Q: What are the two sequences?

A: The target is a zinc-ribbon domain-containing protein from Methanomassiliicoccales, possibly just one domain of it: MSNCAKCGKPLLEGMRFCPYCGQPLAAEEMERFEPAKGEVVTAVAAPAHIMGREGAYAMAMTSEKLIFARIREVGVDRAKDELRHAGLFMPGSSSCDNVSRFYEMTPNQVIAETEVNFPVEASDVTSVHLSYDGDGGERYIIKLRTEDMELTFTLPYDKYYRDLLFRMFEGRITW

The starting minibinder is: MSEFEKILREFLRRFGLEEYFPVISEKLIKEGKNVRSLIKDLEEAEKKSENPYQKGMLRSMIWFLESKLD

Backbone model:
């Protein structure tokens, strides 16, 4: 067992970052982090399903925007959907399909990861309406409007995700 | 499994660390940690971090744990 070189707290073998102080634990991880120009991913909600678009997305959040980034939908069938709604199954720790990778990317890298990814500037949003849909499994339906468009998508029924939206769109979100 | 251990496991799974649950759980329980004290530790880590990407992840971790305090 080694100790973090920065804070001195004990670490598990194979950790990429110190969970106490955030120090990168390998030279390769340090080189992947470029100095940020201020904007970083501060939350990720997944899976998001967007009306009119194929496949599942992650909703990455920064201080300035939402970024909808295409993810591989885990091979979900009816039984897995039932387990997911019971909180017993969630996409895992694989870095290839793991939403935790977005915390290691710049906002521009997230937007550019696939050609179908797109941002929504928070300042462009005029209203957000949140409702509950129990018919297709317990989920939120989100209607987000700007001057030019309306985006309708779903997220899992998770208080964390509701709290994120209410925080970002305080004063512009209704239930 | 205690309520804290259930929350901790979900927390670790969401941030890609579930494989460390047995060791992290043992350490935090021996230190007398709960959700509130873990949040405080993460806030200190966020303040001390010089890595902006890690600060963002720590902020998300804090927000997740705060959502469990209701």
């Amino acid at each position: 067992m080694s100790n973090c070189a920065k804070c001195g707290k004990p670490l598990l073998e194979g950790m990429r970052f110190c969970p106490y102080c955030g120090q990168p634990l390998a030279a390769e991880e340090m080189e992947r982090f470029e100095p940020a120009k201020g904007e970083v991913v501060t939350a990720v909600a997944a899976p998001a399903h967007i009306m009119g678009r194929e496949g599942a997305y992650a909703m990455a959040m920064t201080s300035e925007k939402l970024i909808f980034a295409r993810i591989r939908e885990v091979g979900v069938d009816r039984a897995k959907d039932e387990l997911r709604h019971a909180g017993l199954f969630m996409p895992g720790s694989s870095s290839c399909d793991n939403v935790s990778r977005f915390y290691e990317m710049t906002p521009n890298q997230v937007i550019a990861e696939t050609e179908v990814n797109f941002p929504v500037e928070a300042s462009d949003v005029t209203s957000v309406h949140l409702s509950y849909d129990g018919d297709g499994g317990e989920r939120y339906i989100i209607k987000l409007r700007t001057e030019d468009m309306e985006l309708t998508f779903t997220l899992p029924y998770d208080k964390y995700y509701r709290d994120l939206l209410f925080r970002m769109f305080e004063g512009r979100i209704t239930w | 499994m205690s309520e804290f251990e259930k929350i901790l496991r979900e927390f670790l799974r969401r941030f890609g660390l579930e494989e460390y649950f047995p060791v992290i759980s043992e350490k935090l329980i021996k230190e007398g940690k709960n959700v509130r004290s873990l949040i405080k530790d993460l806030e200190e880590a966020e303040k001390k971090s010089e890595n902006p990407y890690q600060k963002g992840m720590l902020r998300s971790m804090i927000w997740f744990l705060e959502s469990k305090l209701d």

Q: Where do they meet?

A: The binder's first and fourth helices lie against a site that includes target T42, Y103 and the stretch from D158 to R167. All structures and outcomes here are computed predictions, not assay results. Each step alters the template, meaning the best design so far.

Q: Would you expect V23A with M57F to destabilise the complex?

A: Yes, it is likely destabilised, and no reliable pose emerges. Binder V23 has no steady target contact, while M57 rests on target Y103. A rigid ring may fit there less well than flexible methionine, though the substitutions are not separated.

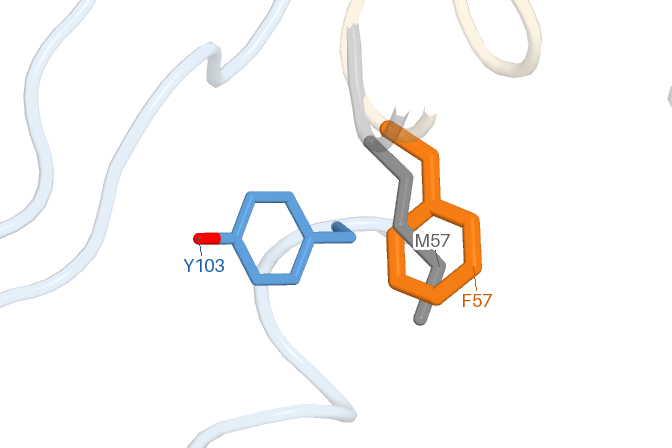
M57F on the earlier pose beside target Y103, with the old side chain gray, the new one orange and target residues blue. These views use one predicted model apiece and draw its polar contacts as dashes; the description keeps to bonds found in a majority of the models.

Q: True or false: R13E with N51L changes binding very little.

A: False; predicted binding deteriorates, and the binder's placement becomes uncertain. Neither R13 in its first helix nor N51 in a loop steadily touches the target, so contacts don't explain this.

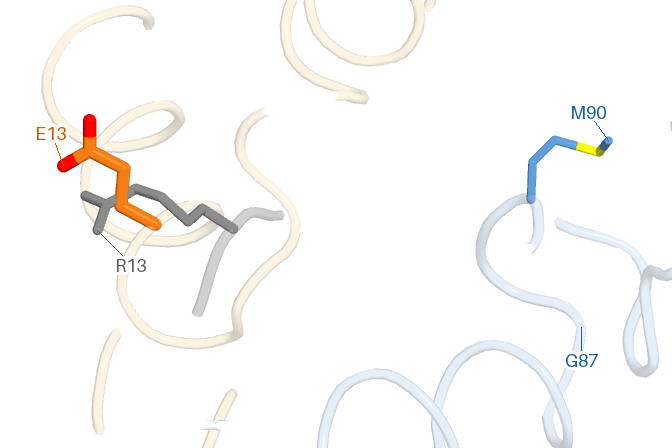
R13E with target G87 and M90.

Q: I'm curious whether E50D with Y53W holds the target more firmly.

A: No, less firmly in the prediction, with no dependable pose. Binder E50 makes no steady contact, but Y53, in the fourth helix, nestles against target V40, E104, M105 and T106. Tryptophan may be too bulky there.

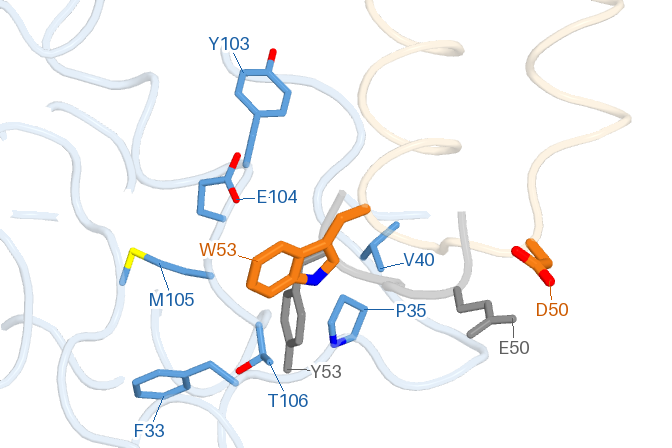
Y53W and E50D with target residues including V40, E104 and M105.

Q: Does V23Y with I24M hurt or help?

A: It hurts predicted binding badly, leaving the pose unresolved. Neither of these second-helix residues steadily contacts the target beforehand, so the cause is unclear.

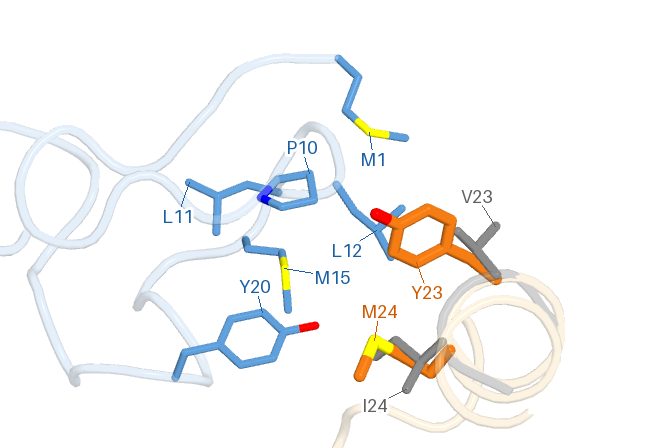
V23Y and I24M on the earlier pose, near target P10, L12 and Y20.

Q: True or false: A45Q with E50S would favor binding.

A: False; the pair is predicted to disfavor it, and no trustworthy arrangement appears. Binder A45, in the third helix, and E50 have no steady target contacts whose loss would explain that.

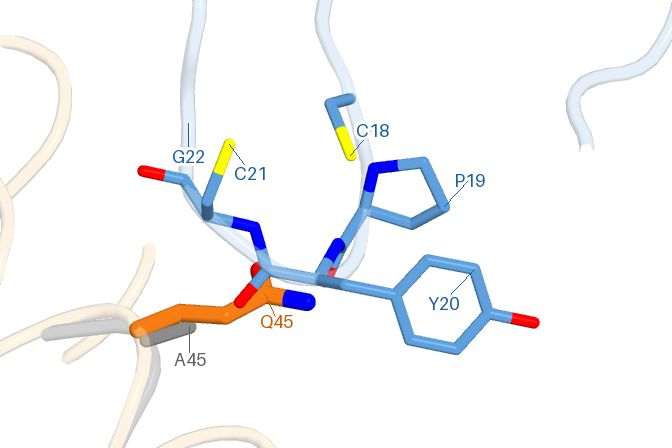
A45Q on the earlier pose, near target C18 through G22.

Q: Does the variant with I29P and S37E outperform the template?

A: Yes, it is predicted to, and it becomes the template. These positions, in the binder's second and third helices, lack steady target contacts before and after, and binder D70 even loses its salt bridge to target K159. The benefit may be indirect, through the binder's shape.

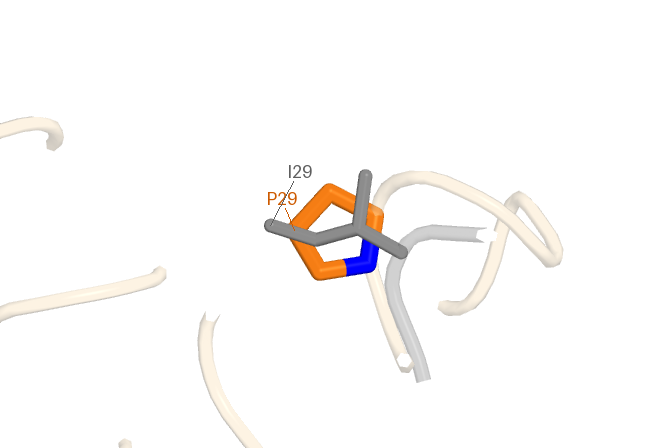
I29P, with no target residue near enough to draw.

Q: Would you expect R13T with N51S to destabilise the complex?

A: No, stability likely stays about the same, so the template stands. Binder position 13 has no steady contact either way. N51 now leans on target F33 and serine does not, which suggests that contact is dispensable.

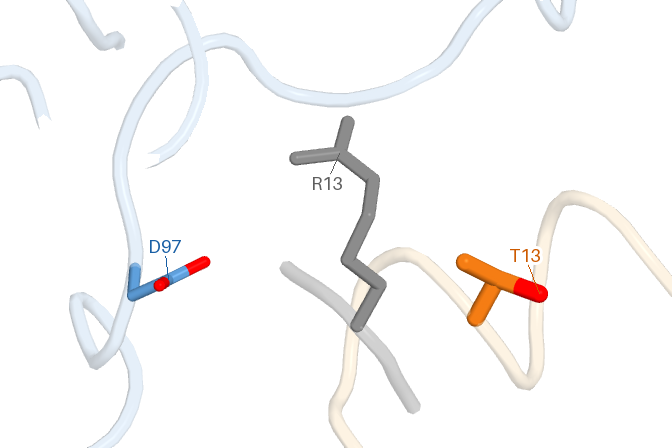
R13T with target D97.

Q: True or false: W63E changes binding very little.

A: False; predicted binding deteriorates sharply, and no credible pose remains. Binder W63, in the fourth helix, lies against target T42, L164 and R167. Glutamate could in principle pair with the arginine, but the patch appears to need tryptophan's broad ring.

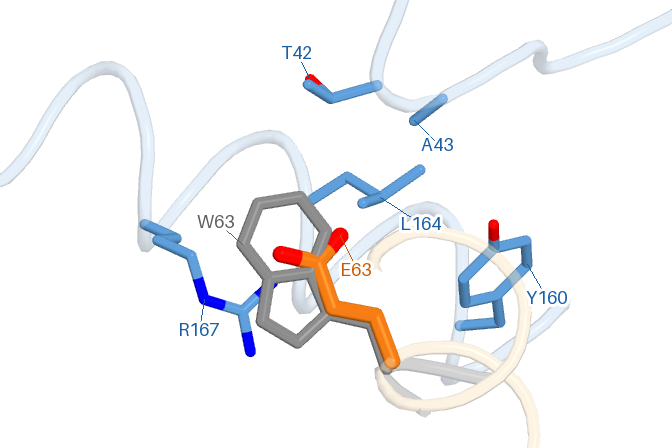
W63E on the earlier pose, with target T42, L164 and R167.

Q: Do R13Q and Y53I leave the target more firmly bound?

A: No, less firmly by prediction, and the binder shifts. Its position 13 still lacks steady contact. Y53 touches target F33, V40, E104, M105 and T106, whereas isoleucine keeps only E104, plausibly because it lacks the ring's reach.

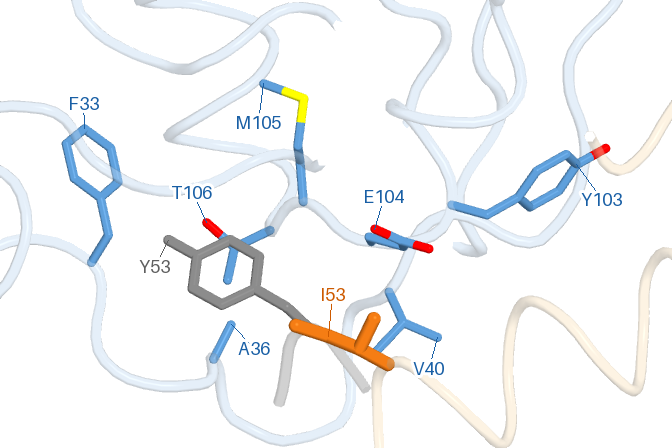
Y53I with target residues including F33, V40 and E104.

Q: Say whether R14K with F64W hurts or helps.

A: It is predicted to hurt greatly, with no convincing pose. Binder R14 forms a salt bridge with target D158 and a hydrogen bond to Y161, while binder F64 rests on target Y160. Lysine offers fewer hydrogen bonds and tryptophan needs more room; either could be responsible.

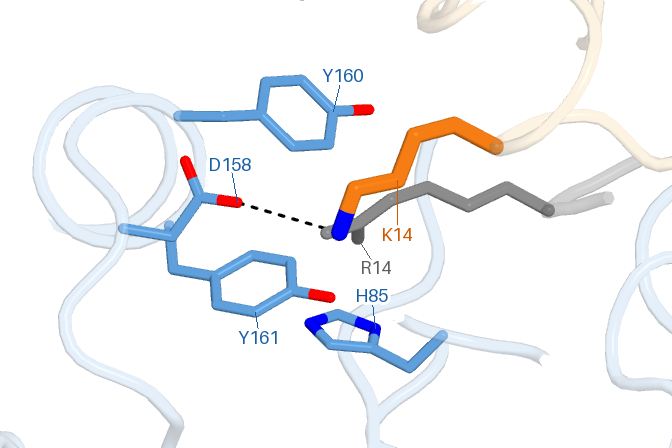
R14K with target D158, Y160 and Y161.

Q: True or false: N51D with W63F would favor binding.

A: False; predicted binding is far worse, and placement is unreliable. Binder N51's contact with target F33 has looked dispensable, so suspicion falls on W63F. Phenylalanine may be too small to span target T42, L164 and R167, although the new charge at 51 could contribute.

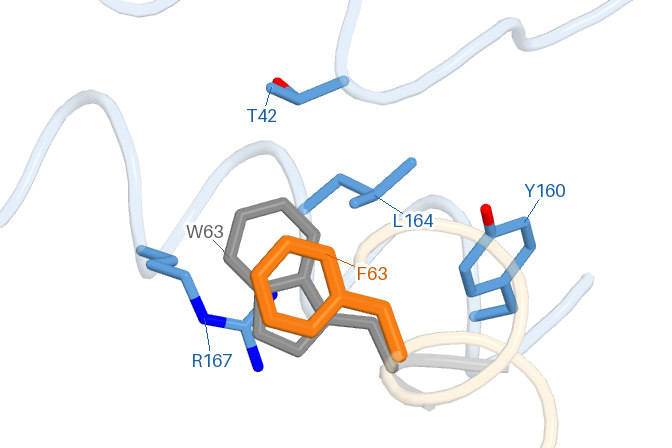
W63F on the earlier pose, with target T42, L164 and R167.

Q: Does E50A with Q54N outperform the template?

A: No, it is predicted to underperform, and the pose moves. Binder E50 only grazes target K6, and Q54, in the fourth helix, meets target G22. Neither replacement keeps a steady contact, perhaps because both are shorter.

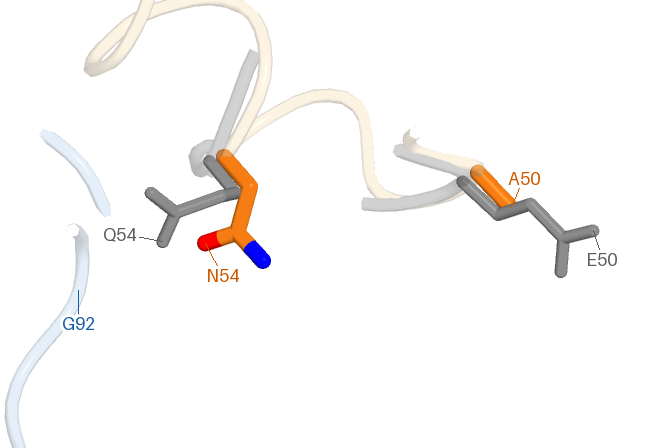
Q54N and E50A near target G92, with the old binder laid onto the new pose.

Q: Would you expect S60T to destabilise the complex?

A: Yes, likely severely, with no reliable pose left. Binder S60, in the fourth helix, hydrogen-bonds to target Y103, Y160 and the backbone of T42. Threonine keeps the hydroxyl, but its extra methyl probably crowds this polar niche.

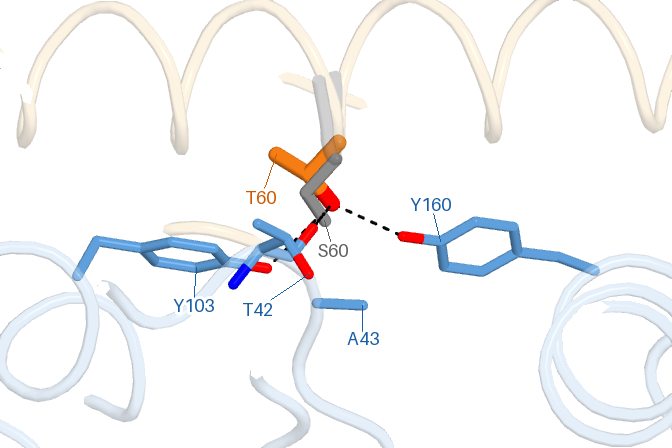
S60T with target T42, Y103 and Y160.

Q: True or false: S67L changes binding very little.

A: False; computed binding falls steeply, and the pose becomes uncertain. Binder S67, further along that helix, sits against target Y160, where there may be no room for leucine.

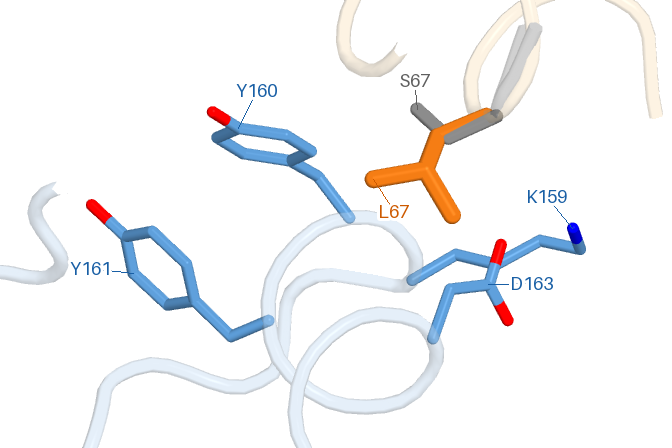
S67L on the earlier pose, with target K159, Y160 and D163.

Q: I'm curious whether F15G leaves the target more firmly bound.

A: Yes, more firmly in the prediction, making this the template. Binder F15, in the first helix, rests on target Y103; glycine instead hydrogen-bonds to that tyrosine through its backbone. Removing the ring may let the binder reseat. In the shifted pose, binder L17 touches target Y103 while binder M57 leaves it, and binder E19 reaches target L12. Binder E10 also escapes the like charge of target D158.

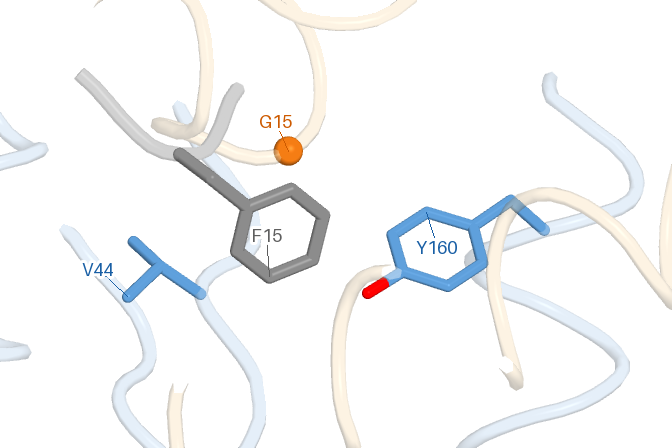
F15G near target V44 and Y160, with the old binder laid onto the new pose.

Q: On this template, does S60T hurt or help?

A: It hurts predicted binding heavily, again without a dependable pose. Binder S60 still hydrogen-bonds to target T42, Y103 and Y160 in the template, so the niche seems just as tight.

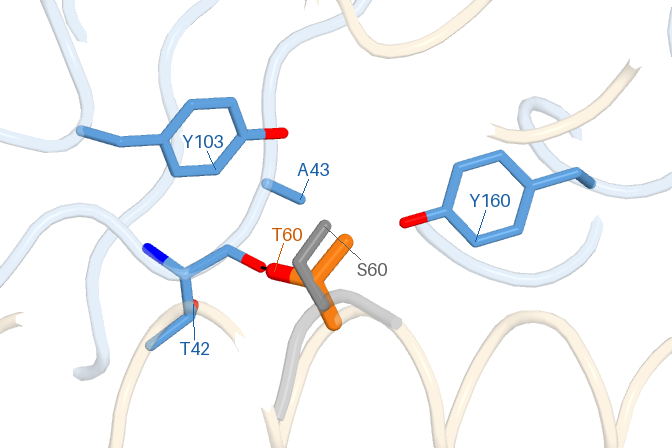
S60T with target T42, A43, Y103 and Y160.

Q: True or false: R13M with Y53L would favor binding.

A: False; the pair is expected to disfavor it. Binder M13 gains contact with target M90. However, binder Y53 now touches target F17, M30, P35, V40, E104 and M105 and hydrogen-bonds to the F33 backbone, while leucine meets only F33 and E104. Binder G15 also loses its bond to target Y103. New contacts elsewhere apparently cannot compensate.

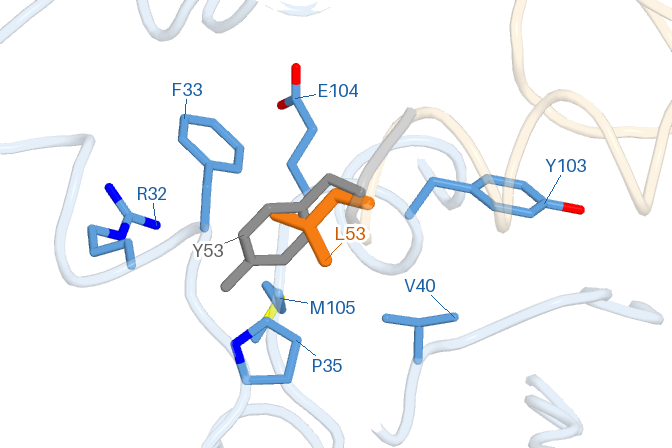
Y53L with target residues including F33, V40 and E104.

Q: Does E19A with E50D outperform the template?

A: Yes, it is predicted to, and both substitutions are kept. Binder E19, in the second helix, touches target L12 and S100 and hydrogen-bonds to N98; alanine instead meets target M15, a suitably nonpolar partner. Binder position 50 has no steady contact either way. As the pose shifts, binder R13, R14 and Y20 gain hydrogen bonds to the backbones of target C96, A46 and P19, respectively, though R14 loses its salt bridge to target D158. Neither substitution can be credited alone.

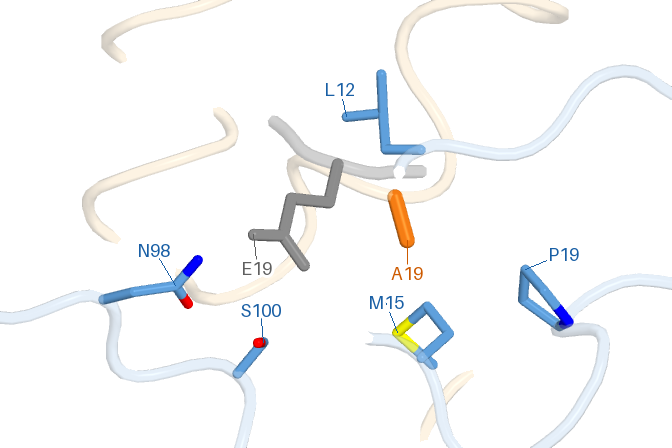
E19A with target L12, M15, N98 and S100.

Q: Which design is best overall?

A: The one carrying F15G, E19A, I29P, S37E and E50D. It is predicted to bind far better than the start, with a confidently modelled interface: MSEFEKILREFLRRGGLEAYFPVISEKLPKEGKNVRELIKDLEEAEKKSDNPYQKGMLRSMIWFLESKLD

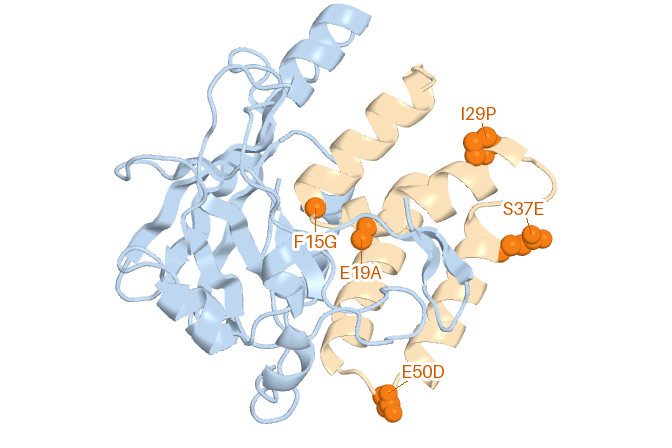
The final complex, with the target pale blue, the binder pale orange and side chains that differ from the start as orange spheres.

Q: What does this target want from a binder?

A: The predictions favor a fourth helix with serine at 60, hydrogen-bonding among target T42, Y103 and Y160, tryptophan at 63 covering target T42, L164 and R167, and a small residue at 67 beside target Y160. They also favor glycine over phenylalanine at binder position 15, whose backbone then bonds to target Y103.

Tyrosine appears best at binder position 53, spreading over target V40, E104 and M105, although its replacements all come with a second substitution. The same caution applies to keeping binder R14, Q54, M57 and F64, and to alanine at 19, which belongs to a second helix that ends up against target P10, L12, M15 and Y20.

The models argue against added bulk at binder positions 60 and 67, and against giving up the rings at 53 and 63. Even a substitution as conservative as serine to threonine can carry a large predicted cost.